Designing a nanobody against YtxJ

How can one binder suit a surface that mixes nonpolar side chains, polar groups and charges of both signs? The site on the bacillithiol system redox-active protein YtxJ, from Bacillaceae, poses this problem: covering its hydrophobic parts risks burying polar neighbours without partners. Every structure and binding effect here comes from computation rather than measurement.

Target sequence: MKKIESKEQLTELYKQNEPFFLMKNSTTCPISSEAFNEMESYADSNPAYPVYYLNVQELRDVSHEIAEDLNVKHESPQVLFINKEEVVWNASHWKVTKKNAEKATTQL

Starting nanobody sequence: EVKLVESGGGLVQPGGSLRLSCAASGSLSNYRIVGWYRQTPGKQRDLVADILRDDETRYGDSVKGRFTISRDNTKNTVYLQMNSLKPEDTAVYYCYGYDDEDEFYWGQGTQVTVSS

Here is the predicted structure of the unmutated complex.
Amino acid sequence: MKKIESKEQLTELYKQNEPFFLMKNSTTCPISSEAFNEMESYADSNPAYPVYYLNVQELRDVSHEIAEDLNVKHESPQVLFINKEEVVWNASHWKVTKKNAEKATTQL
Amino acid sequence: EVKLVESGGGLVQPGGSLRLSCAASGSLSNYRIVGWYRQTPGKQRDLVADILRDDETRYGDSVKGRFTISRDNTKNTVYLQMNSLKPEDTAVYYCYGYDDEDEFYWGQGTQVTVSS
């Protein structure tokens, strides 16, 4: 996965107008560690769309702003599948899996 | 700042039952997930069971069908009913919680020993 370290990097993703996955990761949670490993495995499988993550503890304001802007409740671990600034699929907690991310791409 | 306290561990014979309790010092309604992990010496903590705020549950494969997680938000308590106990269930059982502020908490653990 590719790490998002600033709001500016996220803004550039929105401008590209290409579908992408964004994971909200928690650095202190075993459930998020499990979800992170699932999404790393997905990213390593040469997926159809790019896979990004941010750490909530590092980007709290950005994490809440995403929830407000895209009208999706903030959670972690959480994965958003974003197309044209709209969340077209999301999953949280133990539902963050490689299998579920693969299925989400069939909904475009 | 430990906010979770386990109780109900002990020694039990194979085939027996125990009920673990985990008392939260704050409101359980503030937790996205609460649950139980267990640890045997020399191993990492393994998932036993957890429960979401909406009461959706998850169980580890080795305990599915024998253990039941529940909670009572009015008592701020999480329960683990353990039936048909086996020697391999012997471990320290840790309550855990993950709250709305993305903070993760462990309890101090309670020993469960299944032996003749």
């Amino acid at each position: 996965m590719k790490k998002i370290e600033s709001k500016e990097q996220l803004t550039e993703l929105y401008k590209q107008n290409e579908p992408f996955f964004l994971m909200k990761n928690s650095t202190t949670c075993p459930i998020s560690s499990e979800a992170f490993n699932e999404m790393e495995s997905y990213a390593d499988s040469n997926p159809a769309y790019p896979v990004y993550y941010l750490n909530v503890q590092e980007l709290r304001d950005v994490s809440h702003e995403i929830a407000e802007d895209l009208n999706v409740k903030h959670e972690s671990p959480q994965v958003l599948f974003i197309n044209k600034e709209e969340v077209v699929w999301n999953a949280s907690h133990w539902k963050v899996t490689k299998k579920n991310a693969e299925k989400a791409t069939t909904q475009l | 700042e430990v906010k979770l306290v386990e109780s109900g561990g002990g020694l039990v014979q194979p085939g027996g039952s125990l009920r673990l309790s985990c008392a939260a010092s704050g409101s359980l309604s503030n937790y996205r997930i609460v649950g139980w992990y267990r640890q045997t010496p020399g191993k990492q903590r393994d998932l036993v069971a957890d429960i979401l705020r909406d009461d959706e549950t998850r169980y580890g494969d080795s305990v599915k069908g024998r253990f039941t997680i529940s909670r009572d938000n009015t008592k701020n308590t999480v329960y683990l009913q353990m039936n048909s106990l086996k020697p391999e269930d012997t471990a320290v059982y840790y309550c855990y919680g993950y709250d709305d502020e993305d903070e993760f908490y462990w309890g101090q653990g309670t020993q469960v020993t299944v032996s003749s």

Numbering runs sequentially along each chain, without an antibody scheme. Mutations always belong to the nanobody, whose variable loops are CDR1, CDR2 and CDR3. Each candidate is built from and compared with the reference, the best design so far.

1. Problem: What do E103D and F104M do in CDR3? Solution: Predicted binding is essentially unchanged, and the reference stays. The shorter acid keeps the salt bridge to target R60. Methionine loses phenylalanine's contact with target C29 but still lies against T28 and P30, suggesting some latitude here.

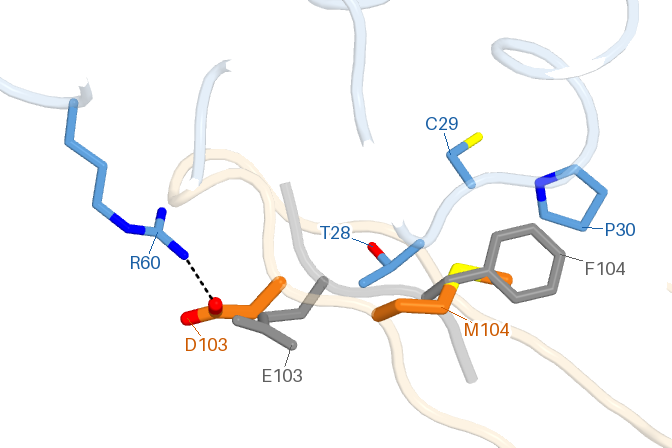
F104M and E103D with target T28, C29, P30 and R60; in close-ups, old side chains are gray, new ones orange and target residues blue. Only one of the repeated predictions is pictured each time, with dashes for its possible hydrogen bonds; the text counts only contacts that most of the models share.

2. Problem: How does CDR3 respond to Y96V and D102T? Solution: Predicted affinity decreases, so neither is kept. In the reference, Y96 touches target I31, while D102 forms a salt bridge with target R60 and hydrogen bonds with H74 and S76. Threonine cannot supply that charge, a plausible cause, but the candidate has no reliable modelled pose to examine.

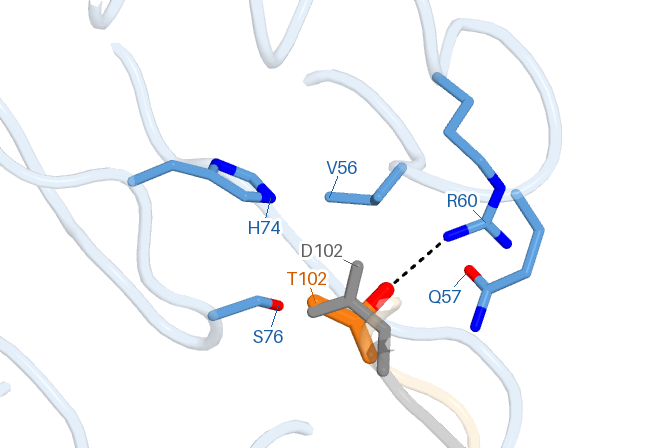
D102T with target V56, Q57, R60, H74 and S76.

3. Problem: What follows from R32N in CDR1 and E56S in CDR2? Solution: The predicted effect is negative, and both are dropped. Position 32 trades contact with target H93 for a hydrogen bond to K73. Serine still touches target W94 but gives up the salt bridge to K95, which may outweigh the new bond.

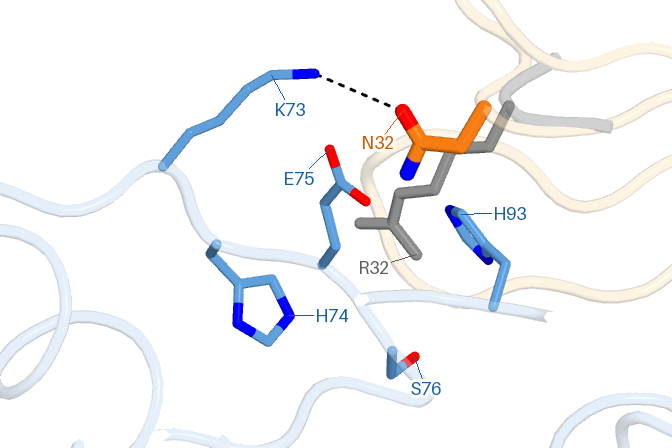
R32N with target K73, E75, S76 and H93.

4. Problem: What about R58W in CDR2 with D102K in CDR3? Solution: The predicted loss is large, and the reference stands. No dependable pose emerges. The mutations remove the partners of target E34 and R60, and lysine probably brings a positive charge near R60, where an acid used to sit.

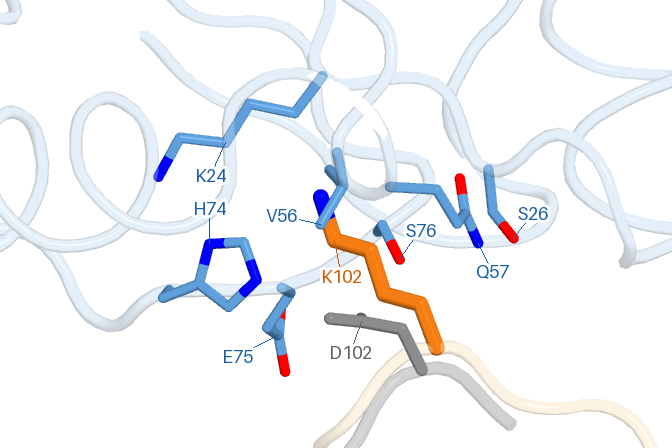
D102K, laid onto the earlier design's pose, with target V56, Q57, H74 and S76.

5. Problem: Where do R32A, R58L, Y98N and E101W, spread over all three loops, lead? Solution: Computed binding holds about level, and none is adopted. A32 only grazes target H93, and L58 keeps contact with target W94 while losing the E34 salt bridge. N98 hydrogen bonds to the backbone of target S76. W101 retains the bond to target R60, understandably, since it uses its own backbone. Gains and losses may cancel.

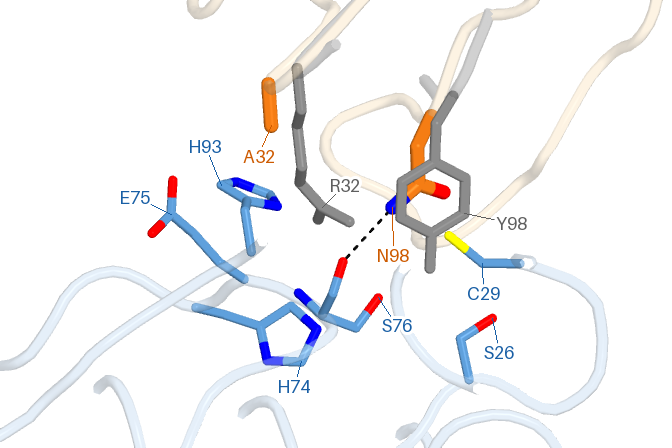
Y98N and R32A with target S26, C29, S76 and H93.

6. Problem: How does CDR1 fare with Y31F and R32Q? Solution: Predicted binding is improved, making this the new reference. Position 31 has no lasting target contact with either ring. Arginine merely rested against target H93, whereas glutamine's amide, both donor and acceptor, hydrogen bonds to H93 and the S76 backbone. Binder R53 also gains a salt bridge to target E75. Glutamine is the likelier contributor, though it is not tested alone.

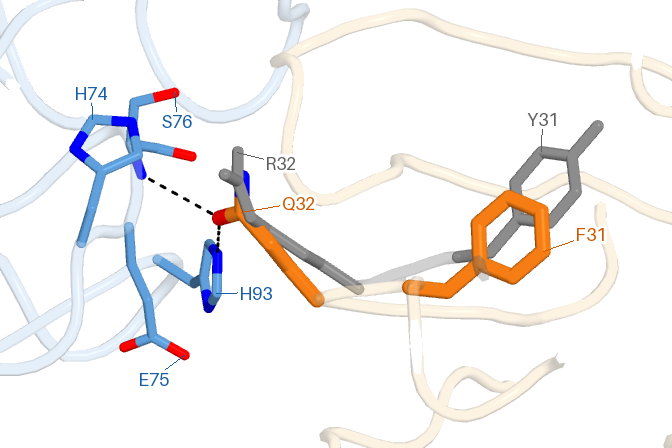
R32Q and Y31F with target H74, E75, S76 and H93.

7. Problem: What happens with the aromatic pair L52F and R53Y in CDR2? Solution: Computed binding goes down, and the pair is discarded. Phenylalanine touches target H93 and W94, just as leucine did. Tyrosine removes a like charge beside target K73 but also the salt bridge to E75, possibly a poor exchange.

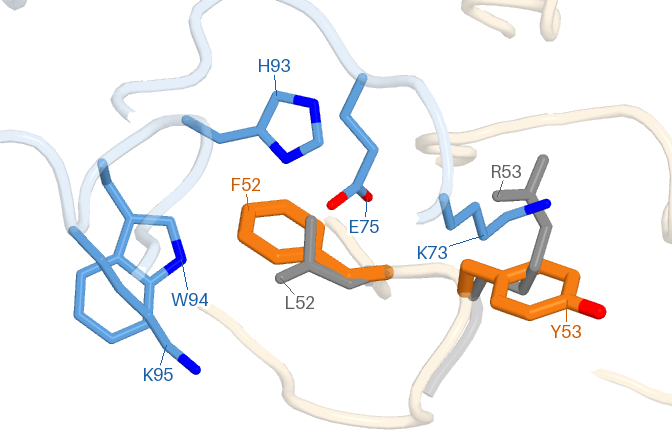
L52F and R53Y with target K73, E75, H93 and W94.

8. Problem: What do I33L in CDR1 and D99T in CDR3 bring? Solution: A predicted gain, and both are carried forward. Isoleucine scarcely reached target I31 in the reference; leucine, branching farther from the backbone, settles against I31 and H93. Position 99 makes no consistent contact either way, though binder D102 gains a backbone hydrogen bond with target T28. Better nonpolar fit may explain the result.

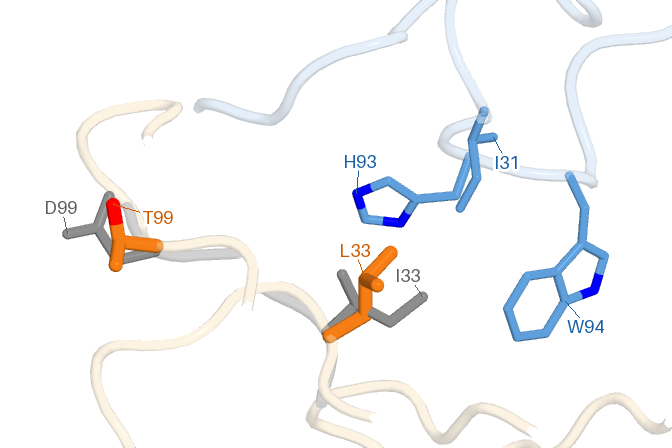
I33L and D99T with target I31, H93 and W94.

9. Problem: What is the effect of Q32L in CDR1 with Y98R in CDR3? Solution: Predicted affinity decreases sharply, so the reference stays. Both original residues hydrogen bonded to target S76. Leucine's side chain cannot do so, and arginine adds a long, charged group, but without a trustworthy pose the blame cannot be divided.

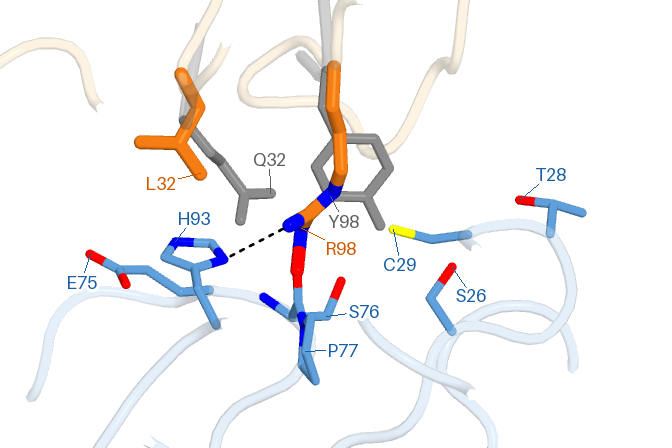
Y98R and Q32L with target S26, C29, S76 and H93.

10. Problem: How do D50E and L52V in CDR2 combine with D100G and F104K in CDR3? Solution: The predicted effect is strongly negative; all are dropped, and the pose is uncertain. D50 and L52 lay against target W94, D100 brushed target H74, and F104 covered target P30. Lysine may suit that nonpolar proline poorly, and glycine may loosen the loop.

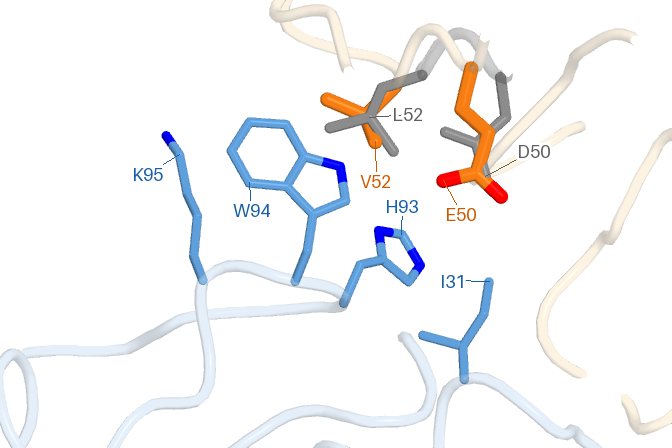
L52V and D50E with target I31, H93, W94 and K95.

11. Problem: What does Q32E do alone in CDR1? Solution: Computed binding goes down steeply, and glutamine stays. Glutamate has nearly the same shape and keeps the hydrogen bond to target H93, but it sets a negative charge beside target E75 and loses the S76 backbone bond. Binder Y98 and D102 also lose their bonds to S76. Repulsion and the missing amide donor probably unsettle this network.

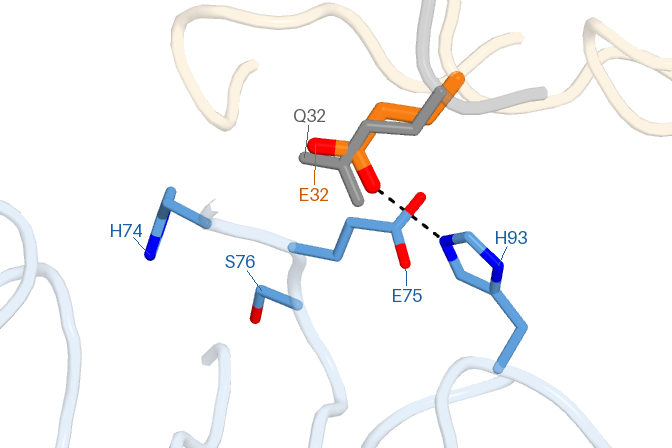
Q32E with target H74, E75, S76 and H93.

12. Problem: And T57V in CDR2? Solution: Predicted affinity is about the same, so threonine remains. Both residues only skim target W94, and exchanging a hydroxyl for a methyl group seems to matter little at this margin.

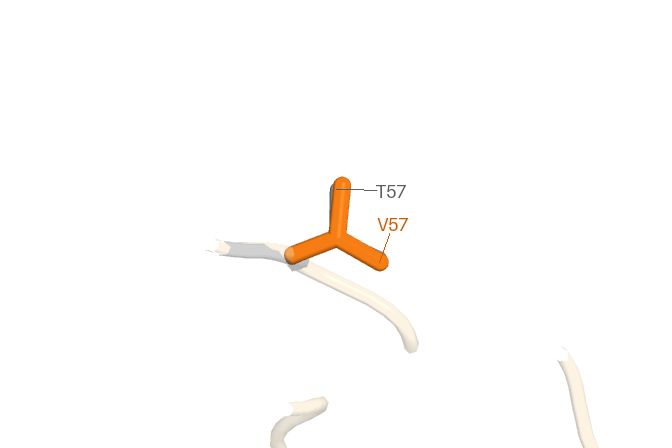
T57V, with no target residue close enough to be drawn.

13. Problem: What comes of L33R in CDR1 with E56S in CDR2? Solution: Predicted binding is greatly reduced, and neither is kept. No convincing pose is found. Arginine would put a charge where leucine met target I31 and H93, while serine removes the partner of target K95; either could contribute.

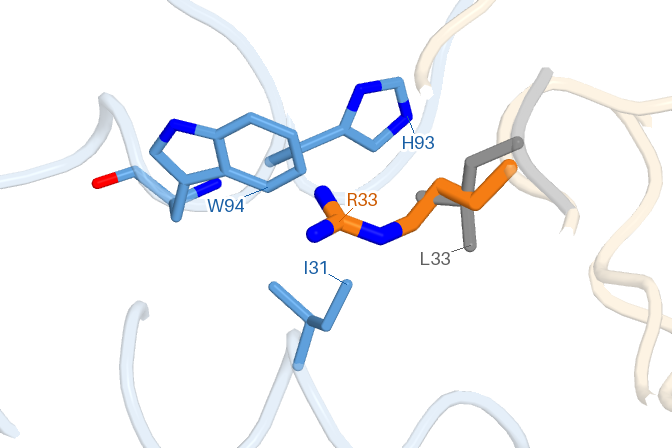
L33R, laid onto the earlier design's pose, with target I31, H93 and W94.

14. Problem: How does CDR2 take D50Y and E56L? Solution: The result is a predicted loss, leaving the reference in place. Tyrosine reaches target I31 as well as W94, and leucine also meets W94, but the salt bridge to target K95 disappears. The added nonpolar contact apparently does not compensate.

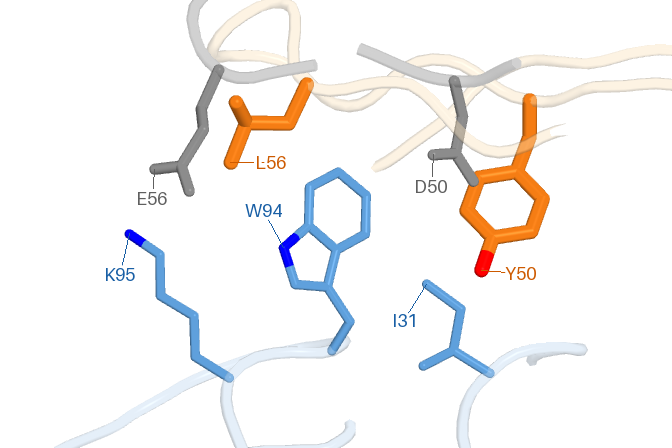
E56L and D50Y with target I31, W94 and K95.

15. Problem: What about Q32R in CDR1 with R53N in CDR2? Solution: Predicted affinity decreases, and both are set aside. Arginine bonds to the backbone of target H74, replacing glutamine's bonds to S76 and H93. N53 removes the like charge near target K73 but finds no stable contact. The result is consistent with glutamine fitting better.

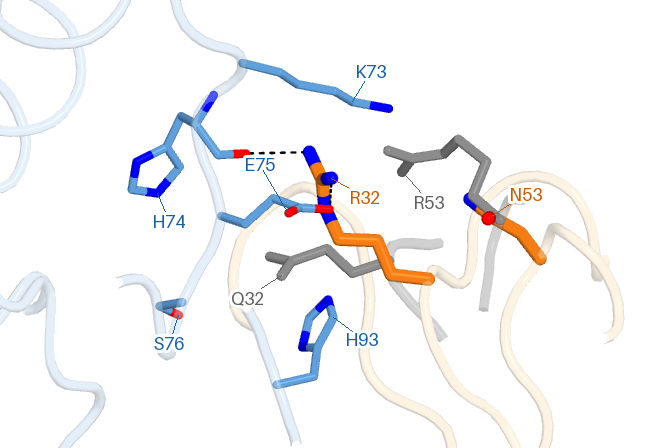
Q32R and R53N with target K73, H74, S76 and H93.

16. Problem: What follows from R53S in CDR2 and Y98W in CDR3? Solution: Computed binding goes far down, so the reference holds. Serine hardly reaches target K73. Tryptophan touches target S26 and C29 and bonds to the S76 backbone, but loses tyrosine's hydrogen bond to S26. Its bulk may be awkward, though the contacts do not explain so large a drop.

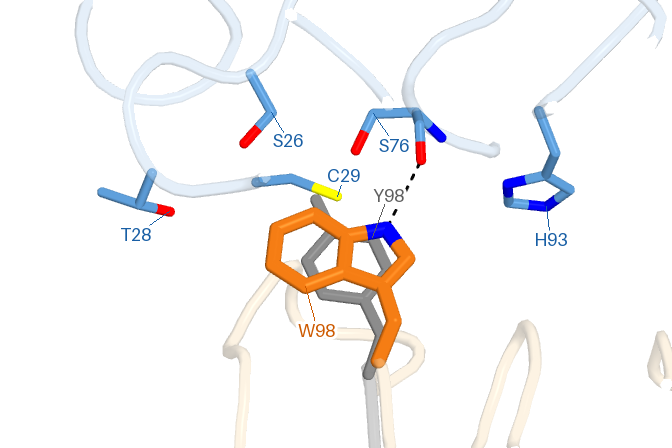
Y98W with target S26, T28, C29 and S76.

17. Problem: What does Y98N do alone in CDR3? Solution: Predicted affinity increases, and the candidate becomes the reference. Asparagine gives up tyrosine's contacts with target S26 and C29 and bonds to the S76 backbone. Binder F104 now reaches target T28 and C29, perhaps because the smaller neighbour leaves room, although Q32 loses its bond to target H93. In candidate 5, the accompanying mutations or different background may have masked this benefit.

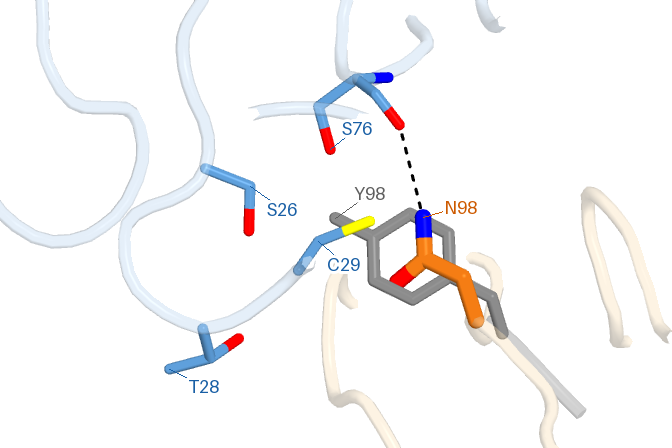
Y98N with target S26, T28, C29 and S76.

18. Problem: How do D50N and L52D in CDR2 work with Y96L and D100W in CDR3? Solution: The predicted effect is positive, and all four enter the reference. N50 and D52 stay against target W94, though position 52 leaves H93 and L96 loosens contact with target I31. W100 lies against target K73 and E75, where aspartate had no regular contact. The binder's Q32 bond to target H93 and R53 salt bridge to target E75 return. Tryptophan's broad ring may help, but no mutation is isolated.

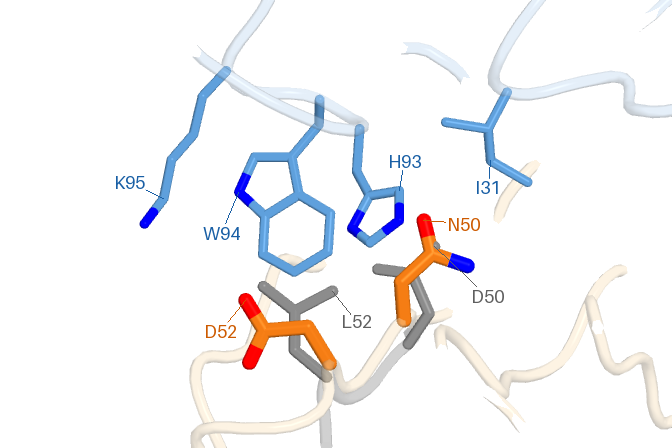
L52D and D50N with target I31, H93, W94 and K95.

19. Problem: What do Q32N in CDR1 and E56Y in CDR2 produce? Solution: A large predicted loss, with no credible pose, and neither is retained. The shorter amide may fail to span target S76 and H93, and tyrosine cannot replace the salt bridge to target K95.

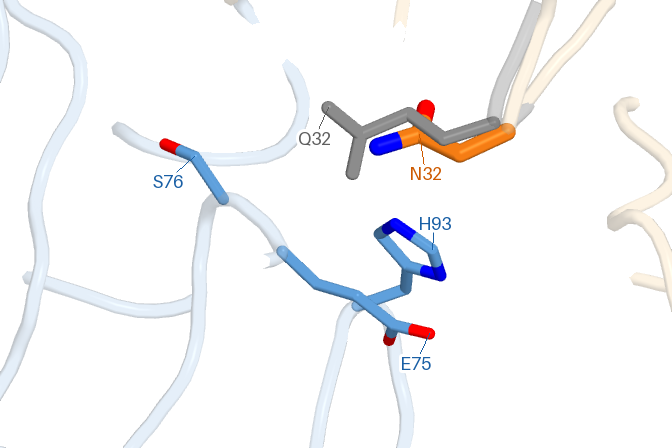
Q32N with target E75, S76 and H93.

Candidate 18 is the best design overall, with a confidently modelled interface and predicted binding far better than the start.

Final sequence: EVKLVESGGGLVQPGGSLRLSCAASGSLSNFQLVGWYRQTPGKQRDLVANIDRDDETRYGDSVKGRFTISRDNTKNTVYLQMNSLKPEDTAVYYCLGNTWEDEFYWGQGTQVTVSS

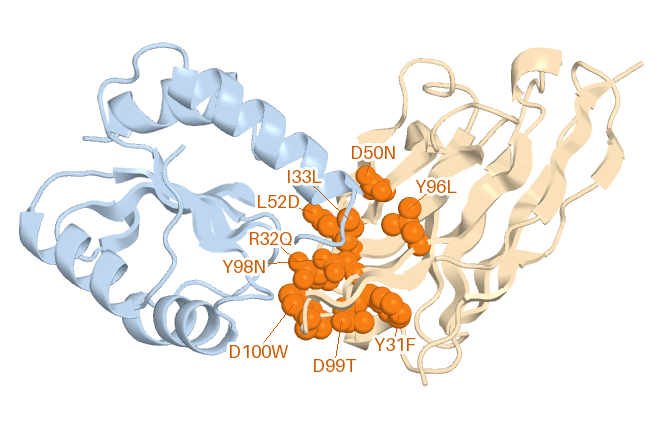
The final complex, with the target pale blue, the binder pale orange and side chains that differ from the start as orange spheres.

What, then, does this target want? The predictions favor compact polar groups around target S76: neutral glutamine at binder position 32, asparagine at 98, and aspartate at 102, which also pairs with target R60. They favor nonpolar cover for target P30 and I31, supplied by the binder's L33, F104 and framework Y37, with framework W106 also on P30. In the best design, binder N50 and D52 lie against target W94, and W100 against target K73 and E75, though their separate contributions are unknown.

The predictions also favor keeping the binder's E56 opposite target K95 and R53 near target E75. Binder R58 pairs with target E34 but appears more negotiable. The clearest thing to avoid is an acid at position 32. Evidence from combined mutations also argues against removing the acids at 56 and 102, placing positive charge at 33 or 104, and putting tryptophan or arginine at 98.